Student: The target is FIGfam138462, an acyl-CoA synthetase, AMP-(fatty) acid ligase / (3R)-hydroxymyristoyl-[ACP] dehydratase from Acetobacteraceae.

Target sequence, possibly a single domain: MTGASPAAAARTGRFAVPPDHPSLPGHFPGHPVVPGVVLLDAVFALAATNPAKLLRAKFAAPVGPGEEVEVAFEERAGNRLVFSCRCRGAVVLTGEFEAQESVA

Starting nanobody, numbered sequentially along the chain: EVQLVESGGGLVQPGGSLTLSCAASGFIFILSLMAWYRQAPGKKRELVAYIGLFGNAKYMKSVKGRFTISRDNAKNSVYLQMNSLRAEDTAVYYCAALNLETLDSYWGQGTLVTVSS

Predicted starting complex, target first:
């Protein structure tokens, strides 16, 4: 174990999309996959700031209903935040957004 | 053309209530995160309330328990019910959207809420 930076330790959260979530279609009744926009919606529900602009998102692996996703946020210059999501230890989603709280 | 049109602002006494409405057009509402922001004179614009695609809501601490955000996807509308209003709630309130498919963001023109005796 290494010492965590204050930024890494301060900005984490968890979520799971329940099996009966309205976004989950009945089209694949054995093996549903959570849609990417639903994962992003859940990430932004955990964010401390409102996203003004989503700069990038990479979906590295599928996420199933009921699977717990751990989210970590890291601050960058210019009111940008990088986020990473892990499910069972593997990266499933990464991205970056700009927060609206900057003076415009 | 995209439009977010706020309504329902006005002058109200402390302890009173207002309902703000925001009617949206020109973009895909059901794929958009919706939010209310406010800006008081001399202050930075701040998030008031946020509602996700499926109704999950988040509030700034000073309004939690007094304000309720909701959305009606059939009417392409988002609402802010403001109860127990205080002088510090005086601000221009802005409706905002972030479309999660296109990554576009949109802002309304704002509606003024004044809380004064």
């Amino acid at each position: 174990m290494t010492g965590a930076s204050p930024a890494a330790a301060a900005r984490t959260g968890r979520f799971a999309v329940p099996p009966d979530h309205p976004s989950l279609p009945g089209h694949f009744p054995g093996h549903p996959v959570v849609p990417g926009v639903v994962l992003l919606d859940a990430v932004f529900a955990l964010a401390a700031t409102n996203p003004a602009k989503l700069l990038r998102a990479k979906f590295a692996a599928p996420v199933g209903p009921g699977e717990e996703v751990e989210v970590a946020f890291e601050e960058r210059a210019g009111n940008r935040l990088v986020f990473s999501c892990r499910c069972r230890g593997a990266v499933v989603l990464t991205g970056e957004f700009e927060a609206q709280e900057s003076v415009a | 053309e995209v439009q977010l049109v706020e309504s329902g602002g006005g002058l109200v006494q402390p302890g009173g209530s207002l309902t703000l409405s925001c009617a949206a057009s020109g973009f895909i509402f059901i794929l958009s995160l919706m939010a209310w922001y406010r800006q008081a004179p001399g202050k930075k614009r701040e998030l008031v309330a946020y509602i996700g695609l499926f109704g999950n809501a988040k509030y700034m601490k000073s309004v939690k328990g007094r304000f309720t955000i909701s959305r009606d996807n059939a009417k392409n509308s988002v609402y802010l019910q403001m109860n127990s209003l205080r002088a510090e709630d005086t601000a221009v309130y802005y409706c905002a959207a972030l479309n999660l498919e296109t990554l576009d963001s949109y802002w309304g023109q704002g509606t003024l809420v004044t809380v004064s005796s």

Tutor: However plausible, the structures and binding effects here are predictions, not measurements.

Student: Binder Gly52 grazes target Asp41, while binder Leu53 rests against target Val37 and Asp41, with a backbone hydrogen bond to the latter. Is the G52K, L53R variant predicted to be a stronger binder?

Tutor: No, far weaker, with no reliable pose. Two long, charged side chains may crowd this patch despite the nearby aspartate, though either could be responsible. The starting design stays.

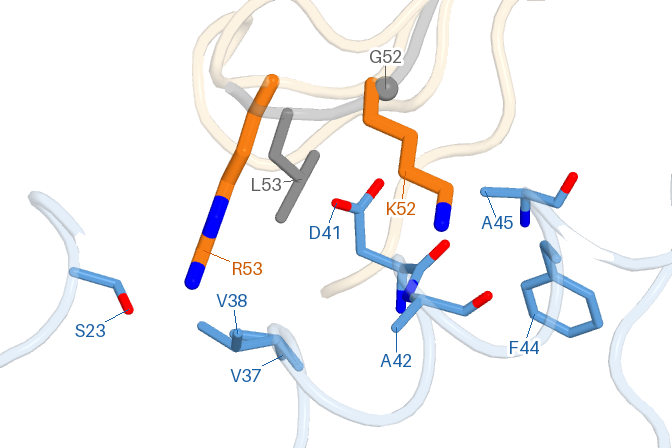
G52K and L53R laid onto the earlier pose, with old side chains gray, new ones orange and target residues, including Val37 and Asp41, blue. These views use one predicted model apiece and draw its polar contacts as dashes; only those that persist from model to model count as bonds in the text.

Student: Binder Leu31 has no lasting contact, and binder Asn56 just brushes target Ala45. Would L31N with N56E tighten or loosen the modelled grip?

Tutor: Tighten it, so both carry forward. Asn31 lightly touches target Val37, and Glu56 has no steady partner. Elsewhere, binder Leu98 reaches target Leu54, and binder Leu103 reaches target Arg56. The benefit may be indirect, since the substituted residues' own contacts explain little.

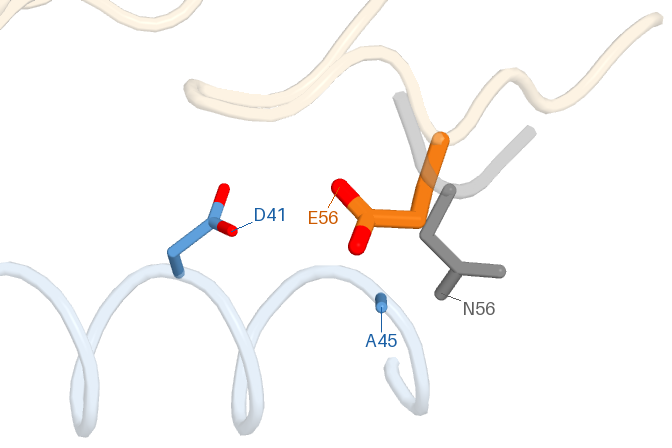
N56E beside target Asp41 and Ala45.

Student: Binder Leu53 lies against target Val37 and Asp41, and binder Glu101 skims that valine. What is the expected affinity change for L53K with E101F?

Tutor: A large decrease, and neither is kept. No convincing complex emerges. Position 53 may need leucine's shape and nonpolar surface, but E101F could also contribute.

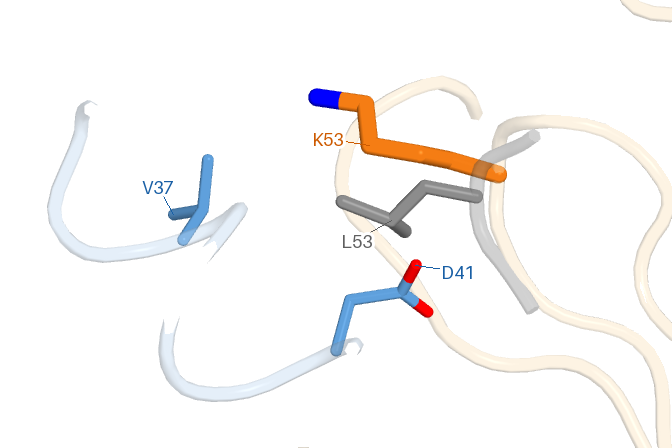
L53K laid onto the earlier pose, with target Val37 and Asp41.

Student: Binder Leu103, in the CDR3 loop, leans on target Leu54 and Arg56. Is the L103D variant computed to bind more strongly?

Tutor: No, much more weakly, and its placement is uncertain. Even with an arginine nearby, stripping water from a carboxylate beside target Leu54 is probably costly.

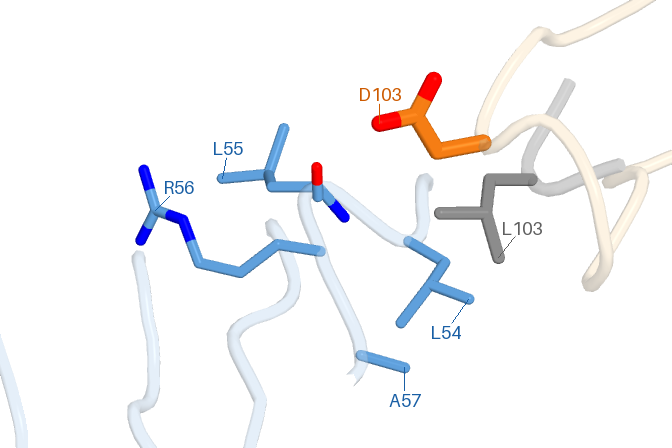
L103D near target Leu54 and Arg56.

Student: In CDR1, binder Leu33 sits against target Phe44. Would L33G tighten or loosen the predicted grip?

Tutor: Loosen it greatly, leaving no dependable pose. Glycine has no side chain to cover the aromatic ring, and it may also make the backbone too flexible.

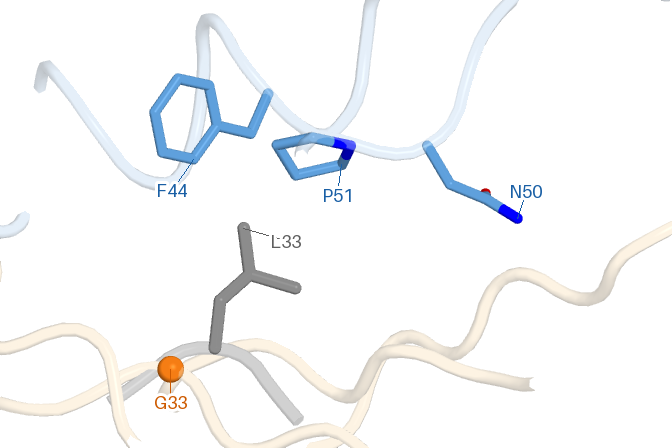
L33G with target Phe44, Asn50 and Pro51.

Student: Binder Tyr50 hydrogen-bonds to the backbone of target Phe44 and contacts target Asn50. Binder Ser105 only grazes target Ala52 and Lys53. What affinity change is expected from Y50L with S105N?

Tutor: An increase, making this the best design so far. Leu50 merely brushes target Asn50 and Pro51, while Asn105 hydrogen-bonds to the target's Ala52 backbone and rests against its Lys53. Binder Tyr37 gains a hydrogen bond to target Gln100, and binder Lys58 trades one with the target's Ala45 backbone for one with its Asn50. Asparagine's longer reach may help, but neither substitution can be credited alone.

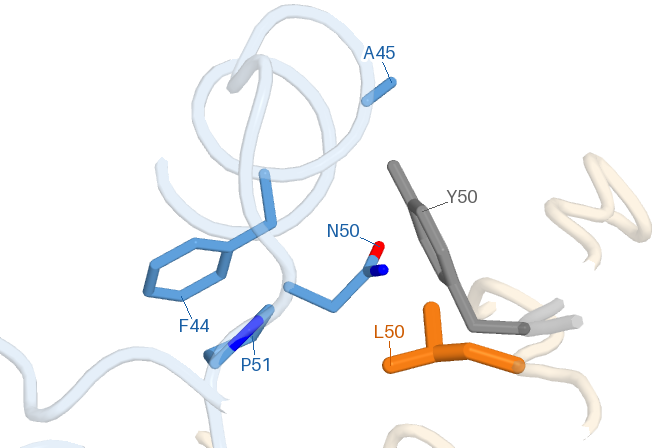
Y50L among target Phe44, Asn50 and Pro51.

Student: Binder Leu53 still meets target Val37 and Asp41. Is the L53Y variant a stronger binder in the predictions?

Tutor: No, a far weaker one, without a trustworthy pose. Tyrosine is uncharged, so the trouble here seems to go beyond charge. Like arginine and lysine, it may be too long for the space.

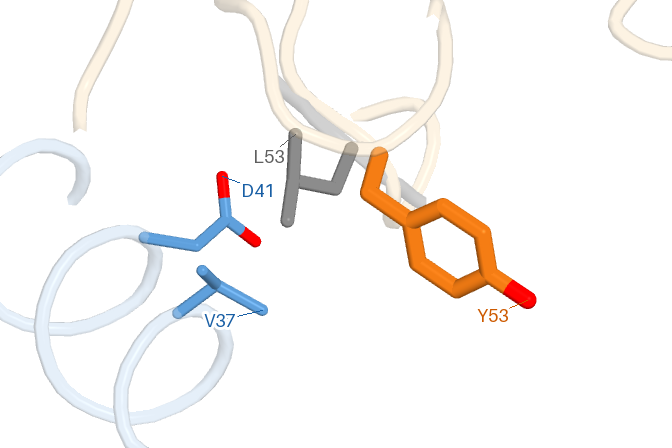
L53Y laid onto the earlier pose, beside target Val37 and Asp41.

Student: Binder Gly52 skims target Asp41, and binder Leu100 nestles among target Val37, Leu40, Asp41 and Phe44. Would G52R with L100K tighten or loosen the computed grip?

Tutor: Loosen it sharply, and no clear binding arrangement remains. Lysine would bring charge into a mostly hydrophobic site, and arginine may not fit where glycine does. Either could account for the loss.

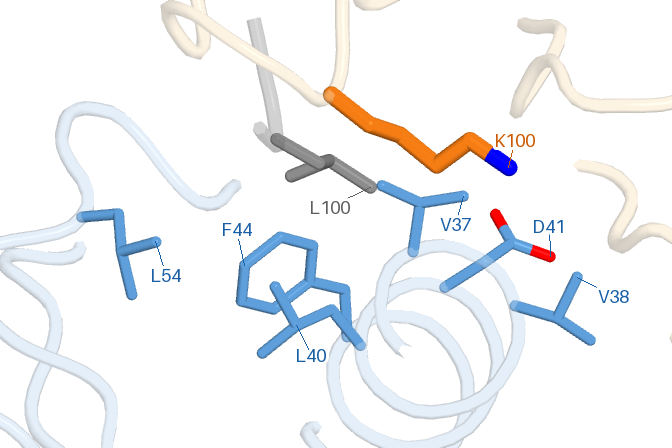
L100K with target Val37, Leu40, Asp41 and Phe44.

Student: Binder Lys58 hydrogen-bonds to the target at Asn50 and the backbone of Phe44 and Ala47, and lies against its Ala45. What is the expected affinity change for K58T?

Tutor: A steep decrease, with no reliable pose. Lysine's amine probably suits the exposed carbonyls at the end of this target helix, and threonine is likely too short to reach them.

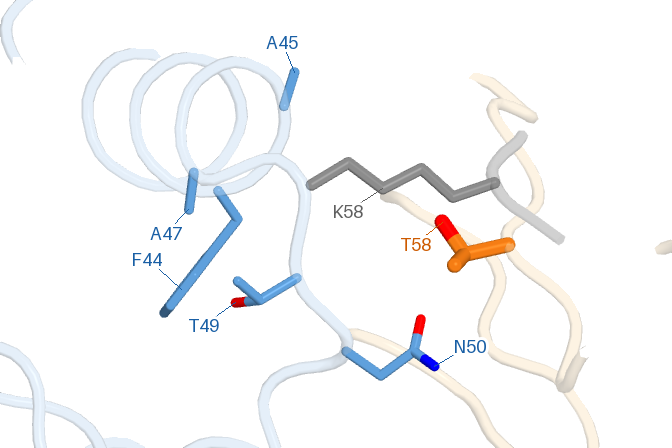
K58T near target Phe44, Ala45, Ala47 and Asn50.

Student: Binder Phe54 fits against target His21, Pro22 and Val38, while binder Glu101 brushes target Val37. Is the F54H, E101R variant predicted to bind more strongly?

Tutor: No, far more weakly, and it cannot be placed with confidence. The more polar histidine may suit the proline and valine poorly, though its effect cannot be separated from that of E101R.

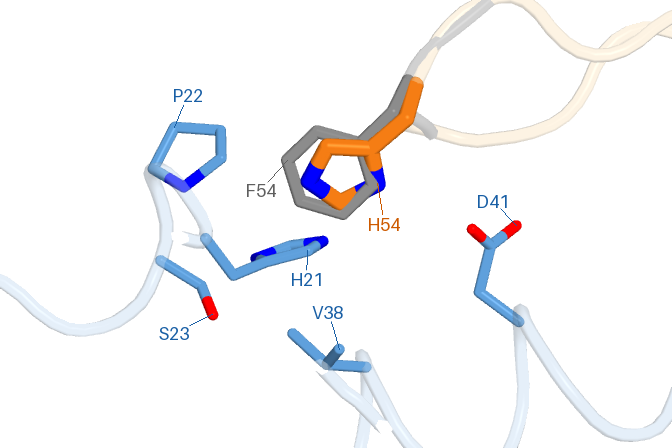
F54H laid onto the earlier pose, with target His21, Pro22 and Val38.

Student: Binder Glu56 now grazes target Ala45, and binder Leu98 contacts target Pro51 and Leu54. Would E56L with L98I tighten or loosen the modelled hold?

Tutor: Loosen it, so neither is kept. Leu56 settles against target Ala45, but Ile98 meets target Ala52 in place of leucine's partners. Target Gln100 gains a backbone hydrogen bond from binder Leu47 and loses its bond to binder Tyr37. The altered packing at 98 may outweigh any gain at 56.

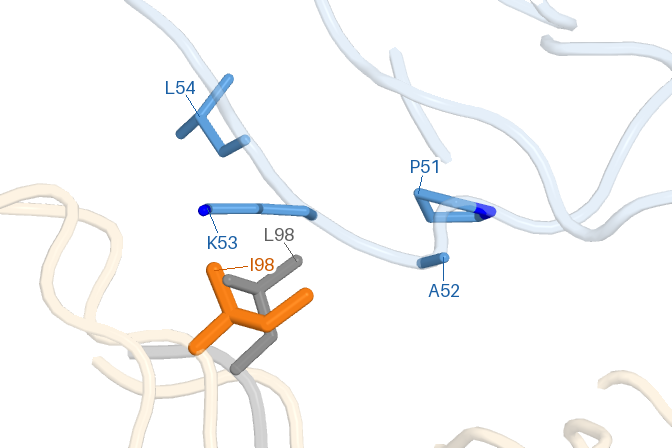
L98I beside target Pro51, Ala52 and Leu54.

Student: Binder Leu103 still rests on target Leu54 and Arg56. What affinity change is expected for L103A?

Tutor: An increase, giving a new best design so far. Ala103 keeps the contact with target Leu54 but not Arg56, and binder Asn105 loses its packing against target Lys53. Those losses don't explain a gain. Given the aspartate result, the site may prefer something both small and nonpolar.

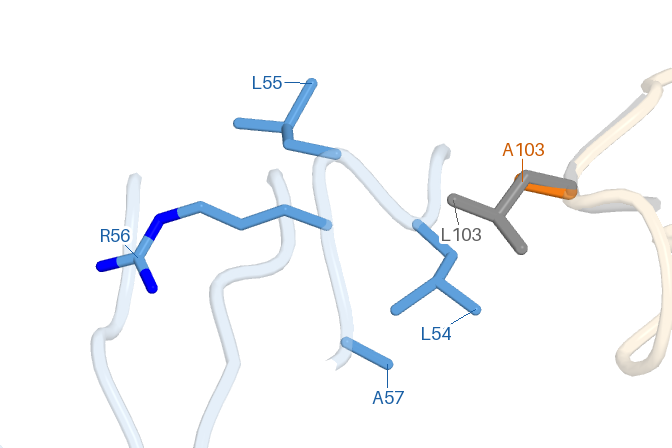
L103A near target Leu54 and Arg56.

Student: Binder Glu101 makes only glancing contact with target Val37. Is the E101D variant computed to be a stronger binder?

Tutor: No, it is predicted to bind about as well, and the glutamate stays. Asp101 sits more firmly against target Val37, while binder Lys44 loses a salt bridge to the target's own Glu101. The two effects may cancel.

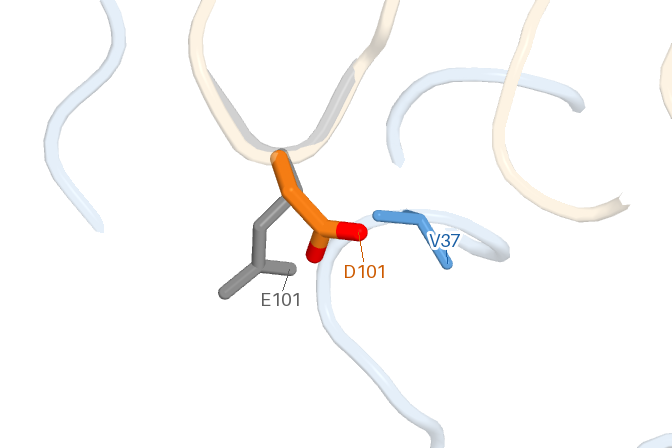
E101D beside target Val37.

Student: With binder Leu98 lying against target Pro51 and Leu54, would L98I alone tighten or loosen the predicted grip?

Tutor: Loosen it. Ile98 again shifts to target Ala52, and binder Leu47 again gains a backbone hydrogen bond to target Gln100. Binder Lys58 loses its bond to target Asn50. Leucine and isoleucine are the same size, so where the side chain branches probably matters.

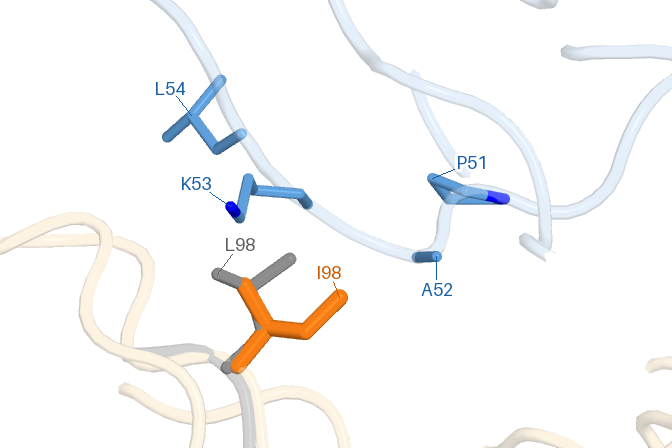
L98I with target Pro51, Ala52, Lys53 and Leu54.

Student: Binder Asn31 now rests against target Val37, and binder Phe54 against target His21, Pro22 and Val38. What is the expected affinity change for N31I with F54Y?

Tutor: A decrease. Both new residues keep the same partners, so the contacts offer no explanation. Tyrosine's hydroxyl might be awkward to bury, or position 31 might prefer a polar residue.

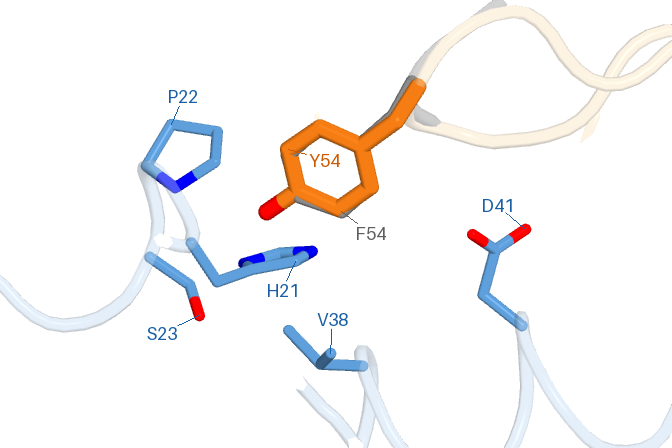
F54Y among target His21, Pro22 and Val38.

Student: In the best design so far, binder Lys58 keeps its hydrogen bonds to target Phe44, Ala47 and Asn50. Is the K58H variant predicted to bind more strongly?

Tutor: No, much more weakly, with no credible pose. Like threonine, histidine is shorter than lysine, and it is mostly neutral, so it probably cannot replace those bonds.

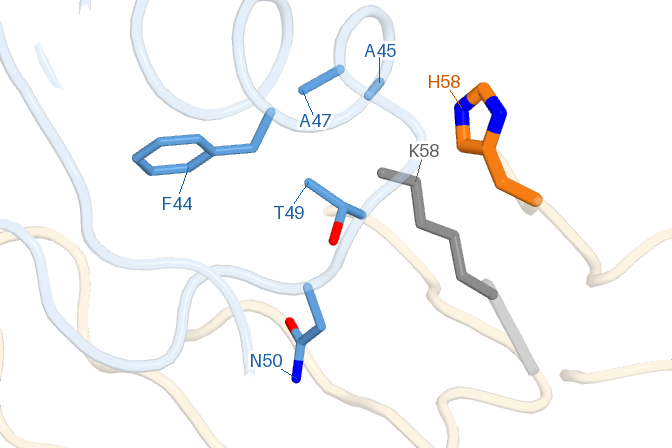
K58H near target Phe44, Ala47 and Asn50.

Student: Binder Leu53 retains its contacts with target Val37 and Asp41. With Ala103 now in the binder, would L53Y tighten or loosen the modelled grip?

Tutor: Loosen it severely, once more without a dependable pose. The substitution in CDR3 apparently does nothing to make room for a ring here.

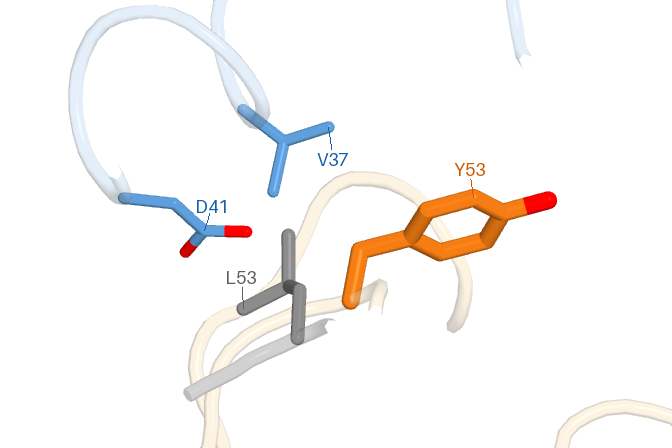
L53Y beside target Val37 and Asp41.

Student: Which design is best overall?

Tutor: The one carrying L31N, Y50L, N56E, L103A and S105N. It is predicted to bind far better than the start, with a confidently modelled interface.

Its sequence: EVQLVESGGGLVQPGGSLTLSCAASGFIFINSLMAWYRQAPGKKRELVALIGLFGEAKYMKSVKGRFTISRDNAKNSVYLQMNSLRAEDTAVYYCAALNLETADNYWGQGTLVTVSS

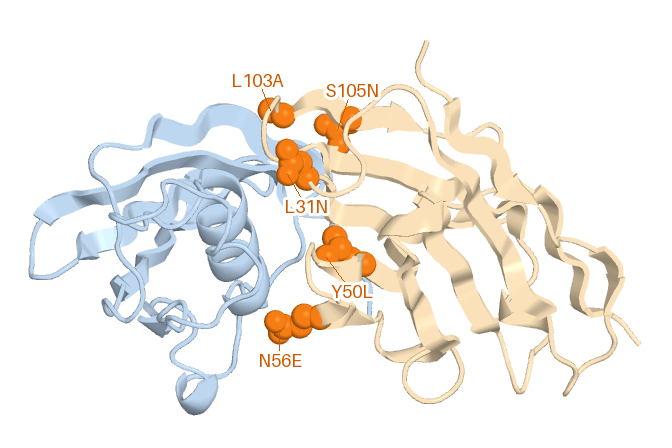
The whole final complex, with the target pale blue, the binder pale orange and side chains that differ from the start as orange spheres.

Student: What does this target want from a binder?

Tutor: The predictions favor closely fitting hydrophobic side chains along the target's helical stretch from Val37 to Phe44, supplied by binder Leu33, Leu53 and Leu100. Binder Phe54 extends that surface to target His21 and Pro22. Single substitutions support the leucines at 33 and 53, whereas the case for 54 and 100 rests on contacts and paired substitutions. Beside target Leu54, they favor leucine at binder position 98 and a small nonpolar residue at 103.

For polar contacts, they favor the long, charged binder Lys58 reaching the target backbone at the helix end. Binder Asn105 adds a hydrogen bond to the target's Ala52 backbone, though its benefit appears only together with Y50L, just as L31N and N56E help as a pair. Binder position 101 accepts either acidic residue.

On the binder, the predictions argue against longer or bulkier residues at 53, glycine at 33, shorter residues at 58, isoleucine at 98 and aspartate at 103. Less certainly, they also disfavor positive charges at 52 and 100 and more polar rings at 54.